# Side-chain replacements in a minibinder for a bacterial class 2 adenylyl cyclase

Target, a bacterial class 2 adenylyl cyclase: MNTPEIEIKVLGVKPDQIKKDLRALGAKQTFAGLVKCLHFDRPGQPLHSKGKLFRLRRLEGKLGFPSKIEICYKGPKQIIDNCKVREEIETTVENPEQFEFIIKRLGFKITLDNEKIRESFSLENLHFDIDTYPKSPTYMEIEGKDSKSIDQILEKLNLTKYERSTESADELFQRLWPNIDLTWLKF

Starting minibinder, 63 residues: MLKGLSKEEKQKKAQELFEKYLKEGELSKAALYGQIANNPDLDEAFESEDEFYDKVFEWFKKQ

Here is the predicted structure of the unmutated complex.
Amino acid sequence: MNTPEIEIKVLGVKPDQIKKDLRALGAKQTFAGLVKCLHFDRPGQPLHSKGKLFRLRRLEGKLGFPSKIEICYKGPKQIIDNCKVREEIETTVENPEQFEFIIKRLGFKITLDNEKIRESFSLENLHFDIDTYPKSPTYMEIEGKDSKSIDQILEKLNLTKYERSTESADELFQRLWPNIDLTWLKF
Amino acid sequence: MLKGLSKEEKQKKAQELFEKYLKEGELSKAALYGQIANNPDLDEAFESEDEFYDKVFEWFKKQ
């Protein structure tokens, strides 16, 4: 569960082409739908300043994929054996409105409320998320256990010429599209 | 795609198409029209959906 994983973003992918290529390699679709994301913090954003994240996501599945509501804590990033490591604690809730009421009474407020379209695929131990925000081009996230497997799949997908990034979505927007505020970005 | 409409009309129609394609699970089209609803200048920048998918990354880099 807390084993280091490598995630890379591949920028500028063409969504229909990449899905065709993934399916041709035998990947199975594991999600398709709208992802509504809330972040929570106290006034002054002490979690953010410490590199921590408190998040609720509503995953609204389409094409028969199930919907769910995820709660996640992410701890600060650490480097262990030259890998980025981040504690993640996740669960689900059935009543997000009551959850929000509870944490509001504990002094939390919403600090981010955005949406993206996500299509997810799985191939062996690799996971792919094809994401599109309302004001960004599509990019794909690939998660794997090591850089060798990521490099191999990038070659098979003919993606070695595309820009890669280890940035978070927030860091990526600040670098590439600094005039777009990801915080309140909705469809 | 939505040529001939005012910016306000493009936003309204694009929002309707976003909701339609999202409900249908046509997520690439939902993303396209959701983006047009958020920035109708995208509709004027491209002649077709195929052109949009081919060139949109470079378009965003120039904005």
């Amino acid at each position: 569960m807390n084993t280091p994983e490598i995630e890379i973003k591949v920028l500028g992918v063409k969504p229909d082409q990449i899905k065709k290529d993934l399916r041709a390699l035998g990947a199975k679709q594991t999600f398709a739908g709208l992802v509504k994301c809330l972040h929570f913090d106290r006034p002054g954003q002490p979690l953010h300043s410490k590199g921590k994240l408190f998040r609720l996501r509503r995953l609204e599945g389409k094409l028969g994929f199930p919907s769910k509501i995820e709660i996640c804590y992410k701890g600060p990033k650490q480097i262990i054996d030259n890998c980025k490591v981040r504690e993640e604690i996740e669960t689900t809730v059935e009543n997000p409105e009551q959850f929000e009421f509870i944490i509001k009474r504990l002094g939390f407020k919403i600090t981010l409320d955005n949406e993206k379209i996500r299509e997810s695929f799985s191939l062996e131990n690799l996971h792919f998320d094809i994401d599109t925000y309302p004001k960004s081009p599509t990019y794909m996230e690939i998660e794997g256990k090591d850089s060798k497997s990521i490099d191999q799949i990038l070659e098979k997908l003919n993606l070695t010429k595309y820009e890669r990034s280890t940035e978070s979505a927030d860091e990526l927007f600040q670098r590439l599209w600094p005039n777009i505020d990801l915080t309140w970005l909705k469809f | 795609m939505l040529k001939g409409l005012s910016k306000e009309e493009k936003q309204k129609k694009a929002q309707e198409l976003f909701e339609k394609y999202l409900k249908e699970g046509e997520l690439s089209k939902a993303a396209l029209y959701g983006q047009i609803a958020n920035n109708p200048d995208l509709d004027e920048a491209f002649e077709s959906e195929d052109e949009f998918y081919d060139k949109v990354f470079e378009w965003f880099k120039k904005q």

The site on the target combined strand residues, including A32, G33, I117, E119 and T132, with a helix bearing P15, D16 and K19 and a loop running from Y133 to T138. Binder helix 2 lay across these elements. Helix 4 met target L11, K14, P15, P137 and W177, while helix 1 reached target L34, K62 and F187.

All structures and outcomes here were predicted by a model, and experiments might show different effects on binding. Each design was made from the best sequence so far, called the parent sequence, and compared with it.

## Design 1: A31E/Q35D

In binder helix 2, A31 and Q35 both touched target T132, and Q35 also hydrogen-bonded to the backbone of target S136. Making both acidic lowered predicted affinity sharply.

The binder shifted, with D35 now bonding to target T138. E31 formed a salt bridge with target K19 but lay near target E119, where repulsion may have outweighed the new bonds.

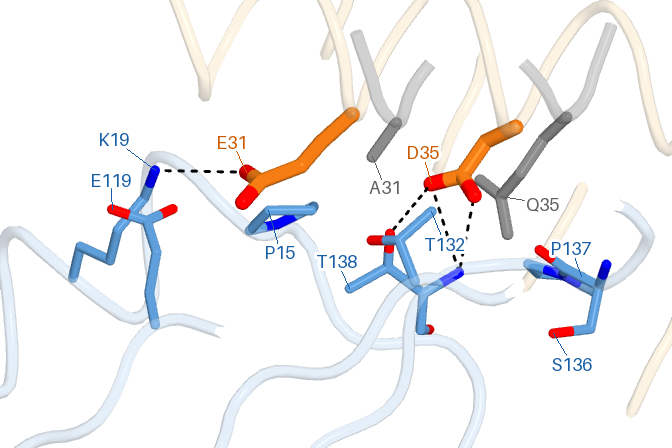
A31E/Q35D near target K19, E119, T132 and T138, with the old binder laid onto the new pose, old side chains gray, new ones orange and target residues blue. Throughout, dashed lines are the polar contacts of just the one model drawn; the text follows the consensus of the predictions, so the two can differ.

## Design 2: A30L/F57I

A30 in helix 2 grazed target I117, while F57 in helix 4 rested against target L11, G12 and P137. Predicted affinity fell steeply with leucine and isoleucine in their places.

No reliable binding orientation emerged. Crowding at position 30 and loss of the flat ring at 57 were both plausible causes.

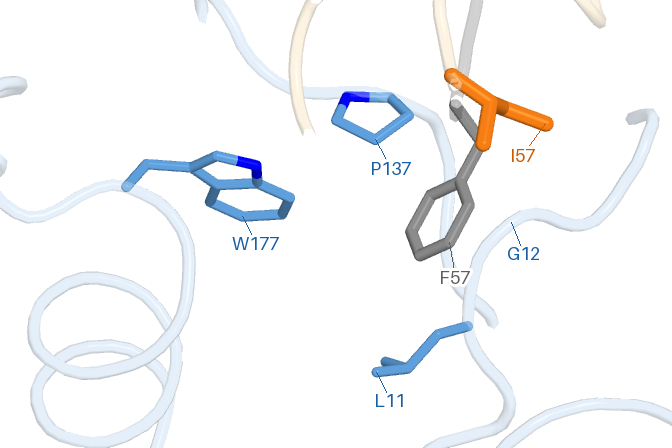
F57I beside target L11, G12, P137 and W177.

## Design 3: A31S/F60M/K61Y

Binder A31 contacted target T132. In helix 4, F60 spanned target K135, S136, P137, W177 and I180, and K61 brushed W177. With all three replaced, predicted affinity fell.

S31 kept its contact and Y61 reached target L176, but M60 lost target W177 and I180. A flexible methionine probably covered this surface less well than a ring, although its effect was not isolated.

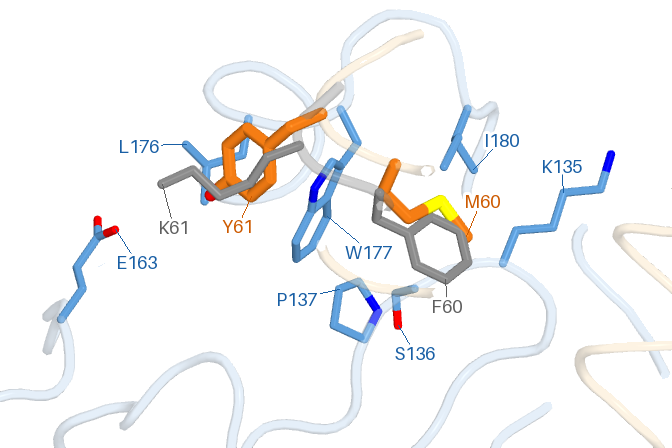
F60M/K61Y among target P137, L176, W177 and I180.

## Design 4: G25Y/L27M/A30M

The binder's loop residue G25 lay at the fringe of target K62 and L63. In helix 2, L27 sat against target A32, G33, I117 and E119, and A30 just reached I117. The replacements brought a large fall in predicted affinity.

The binder could not be placed with confidence. As in design 2, a small residue had given way to a bulky one, suggesting limited room around the start of helix 2.

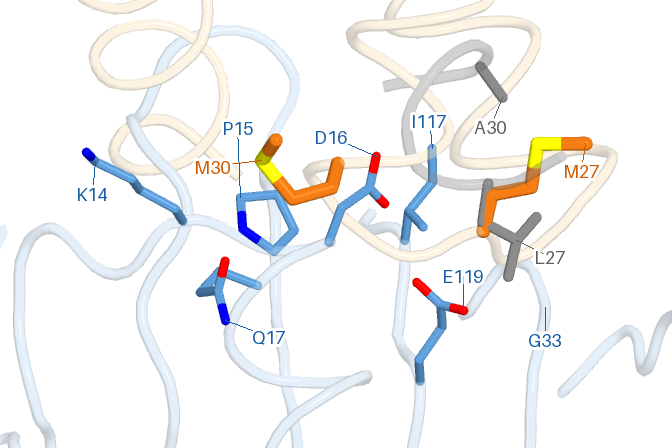
L27M/A30M near target D16, G33, I117 and E119, with the variant laid onto the parent's pose.

## Design 5: L27Y/F60Q

This design altered L27, on the target strands around I117, and F60, between the target's P137 loop and W177. Predicted affinity dropped far below that of the parent sequence.

Y27 lost target G33. Q60 hydrogen-bonded to the backbone of target K135 but gave up target S136 and I180. A rigid ring may have fitted poorly at 27, or a polar bond may have been a poor exchange for aromatic surface at 60.

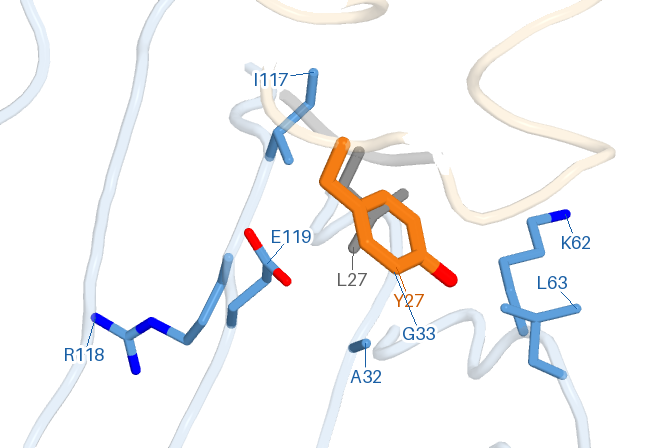
L27Y beside target A32, G33, I117 and E119.

## Design 6: F18L/D54G

F18 in helix 1 leaned on target F187, and D54 in helix 4 formed a salt bridge with target K14. Shrinking both side chains reduced predicted affinity.

L18 still met F187, but G54 made only glancing contact with K14. The lost charge pair, glycine's tendency to weaken helices and the missing ring at 18 could each have contributed.

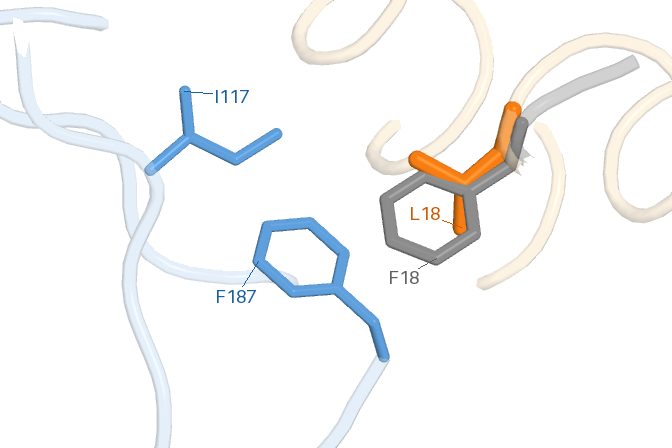
F18L with target I117 and F187.

## Design 7: F18I/G25Y

Isoleucine replaced the binder ring that met target F187, and tyrosine replaced the loop glycine near target K62 and L63. The fall in predicted affinity was large.

There was no dependable pose to explain it. Design 4 had shared both G25Y and this outcome, hinting that the loop needed glycine's small size or backbone freedom, though G25Y was never made alone.

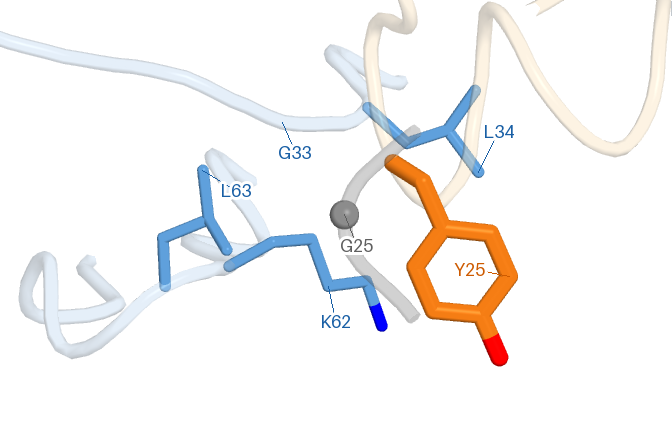
G25Y near target G33, L34, K62 and L63, with the variant laid onto the parent's pose.

## Design 8: L27M/Y53W

Binder L27 occupied the target patch formed by A32, G33, I117 and E119, while Y53 in helix 4 covered target P15. Predicted affinity rose, and this design became the parent sequence.

M27 kept leucine's contacts and extended to target K62, while W53 stayed on P15. An unbranched chain may have adapted better to the strands, or the larger ring may have covered more of the proline. The result also made L27M an unlikely sole cause of the fall in design 4.

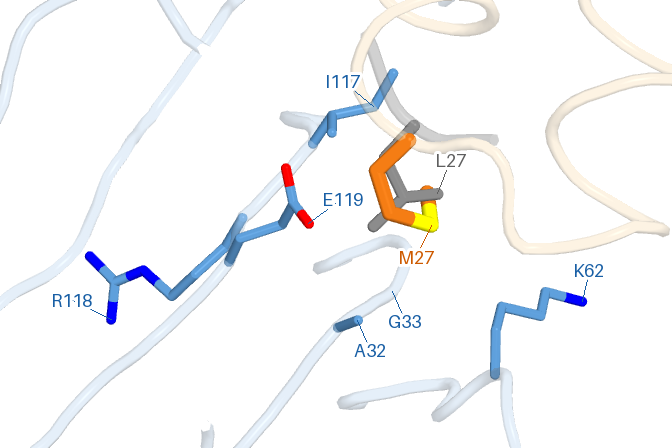
L27M among target A32, G33, K62, I117 and E119.

## Design 9: N38K/W53Y

N38 in helix 2, which touched target P134 and K135, became lysine, and W53, over target P15, reverted to tyrosine. Predicted affinity was essentially unchanged, so the parent sequence was retained.

K38 lost P134 but hydrogen-bonded to the backbone of target K186, and Y53 still met P15. Either both replacements mattered little or their effects cancelled.

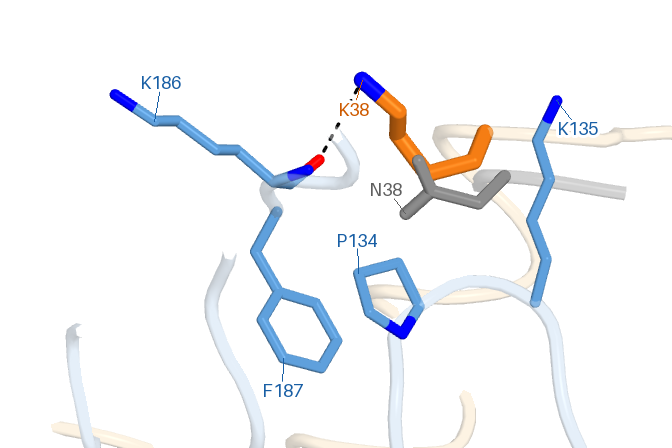
N38K beside target P134, K135, K186 and F187.

## Design 10: L22N/N38Q

L22 in helix 1 lay against target L34 and K62, and binder N38 against target P134 and K135. Together the replacements raised predicted affinity, and both were carried forward.

Q38 bonded to the backbone of target K186, as lysine had, while keeping both P134 and K135. N22 only skimmed its former partners. Glutamine's extra reach offered the more visible explanation, but a benefit from the polar residue at 22 could not be excluded.

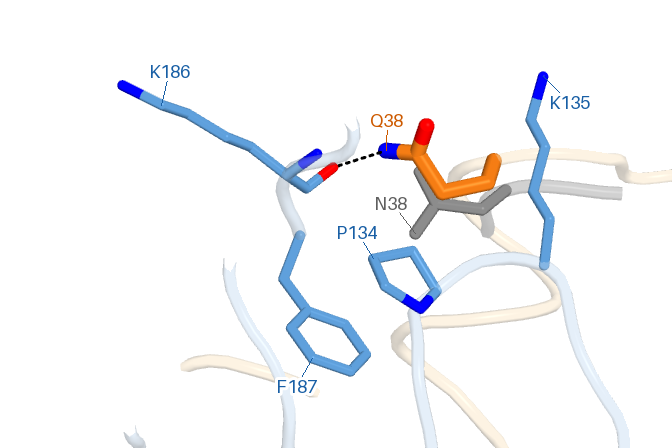
N38Q beside target P134, K135, K186 and F187.

## Design 11: D54V/F60Y

Binder D54 paired with target K14, and F60 now contacted target K135, S136, P137 and W177. With valine and tyrosine substituted, predicted affinity held about level, and neither was kept.

V54 touched K14 without a salt bridge, while Y60 added target I180. A gain at one position may have balanced a loss at the other.

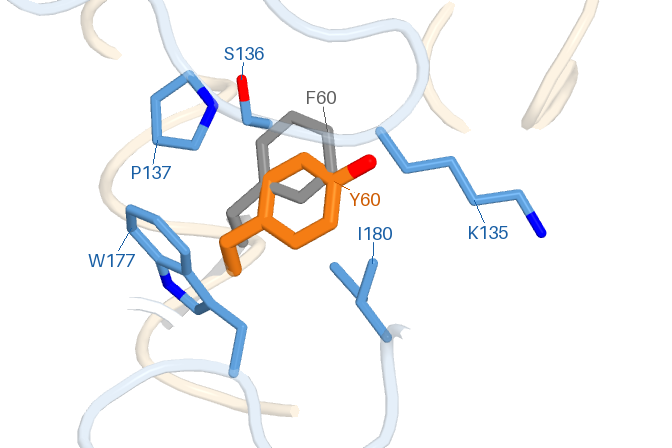
F60Y among target K135, S136, P137, W177 and I180.

## Design 12: D54E/F57Y/F60Y

These replacements ran along one face of helix 4, where D54 met target K14, F57 met target L11, G12 and P137, and F60 lay between the target's P137 loop and W177. Predicted affinity rose, making this the new parent sequence.

E54 preserved the salt bridge, and both tyrosines preserved the ring contacts. Y57 added a hydrogen bond to target E163. Y60 bonded to the backbone of target S136 and, through its own backbone, to target W177. Adding polar bonds without sacrificing packing or charge pairing probably accounted for the gain.

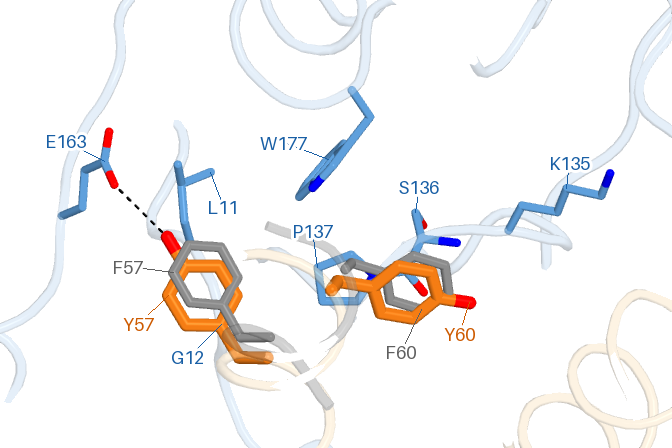
F57Y/F60Y with target L11, S136, P137, E163 and W177.

## Design 13: S28N/E54D

S28 in helix 2 hydrogen-bonded to target D16, and binder E54 paired with target K14. Replacing them made little difference to predicted affinity, and the parent sequence stood.

N28 bonded to target D16 and K19 and touched target P15, while D54 maintained the salt bridge. Either acid seemed adequate at 54, and the added contacts at 28 brought no evident net benefit.

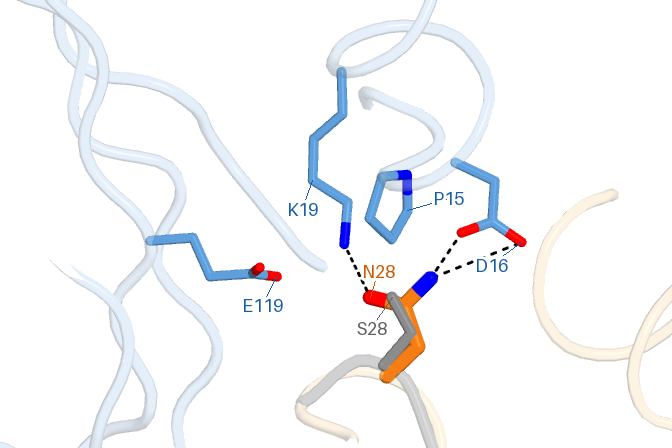
S28N near target P15, D16, K19 and E119.

## Design 14: F18K/E54R/K61A

In the parent sequence, F18 contacted target F187, E54 paired with target K14, and K61 had little contact beyond the edge of target W177. Predicted affinity fell sharply when all three were replaced.

Neither K18 nor R54 held a lasting contact, A61 only grazed target N179, and binder S28 and Q38 lost interactions as well. Charging a nonpolar contact and placing arginine opposite a lysine probably unsettled the wider interface.

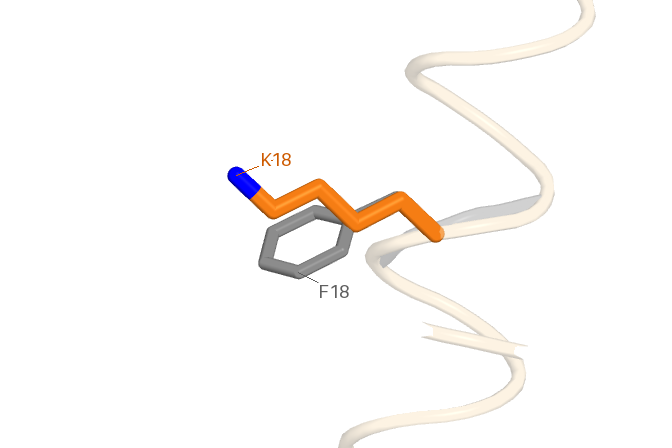
F18K, with the old binder laid onto the new pose and no target residue near enough to draw.

## Design 15: A31V/Y60L

Binder A31 touched target T132, while Y60 contacted target K135 and P137 and hydrogen-bonded with target S136 and W177. This pair of replacements lowered predicted affinity.

V31 gained target I117, but L60 retained only S136 and P137, without hydrogen bonds. As in designs 3 and 5, a fall accompanied loss of the ring at 60, although valine's poor fit to helices could also have counted.

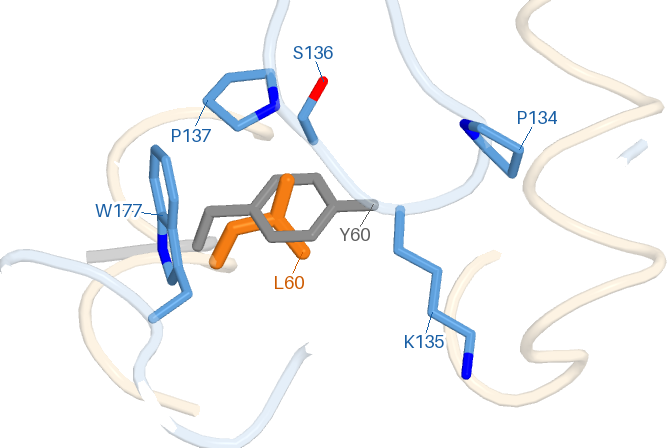
Y60L beside target K135, S136, P137 and W177.

## Design 16: E54D/Y57F

Binder E54, paired with target K14, and Y57, bonded to target E163, both reverted to their starting identities. Predicted affinity stayed about the same, and the parent sequence was kept.

D54 held the salt bridge. F57 lost the E163 bond but touched target W177, and Y60 lost its backbone bond to W177 while gaining target I180. This sequence differed from design 10 only by F60Y, so that replacement probably supplied much of the gain in design 12. In design 11, loss of the salt bridge may have masked it.

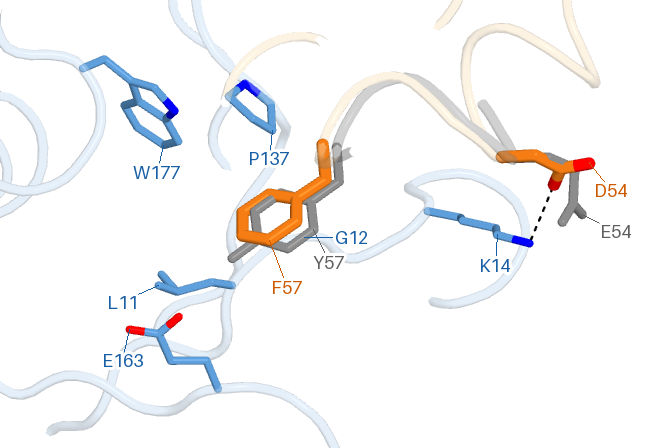
E54D/Y57F with target L11, K14, P137, E163 and W177.

## The resulting binder and the target's preferences

Design 12 was the best overall, with predicted affinity far above that of the starting binder. It carried L22N/L27M/N38Q/Y53W/D54E/F57Y/F60Y.

Final sequence: MLKGLSKEEKQKKAQELFEKYNKEGEMSKAALYGQIAQNPDLDEAFESEDEFWEKVYEWYKKQ

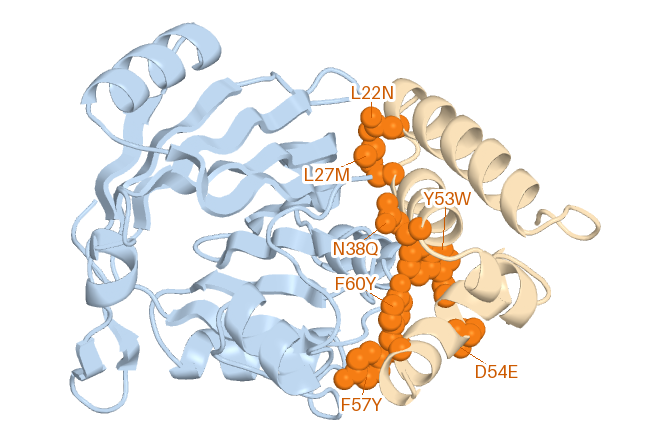
The whole final complex, with the target pale blue, the binder pale orange and side chains that differ from the start shown as orange spheres.

The predictions favored an aromatic face on binder helix 4. Tyrosine suited position 60, where it could both cover and hydrogen-bond to the target loop around S136. Either tyrosine or phenylalanine served at 57, against target L11, G12 and P137, and tryptophan or possibly tyrosine at 53, over target P15. An acid of either length at 54 complemented target K14.

On helix 2, they favored a flexible nonpolar chain at 27 against the target strands, a small hydrogen-bonding residue at 28 facing target D16, and alanine at 31 beside target T132. Glutamines at 35 and 38 reached the target's backbone. On helix 1, F18 supplied an aromatic partner for target F187, whereas position 22 did not need to be hydrophobic.

Predicted affinity fell in designs with bulk at binder position 25 or 30, acids at 31 and 35, tyrosine at 27, glycine or arginine at 54, or no ring at 18, 57 or 60. Because these replacements came in combinations, the case for avoiding each remained an inference.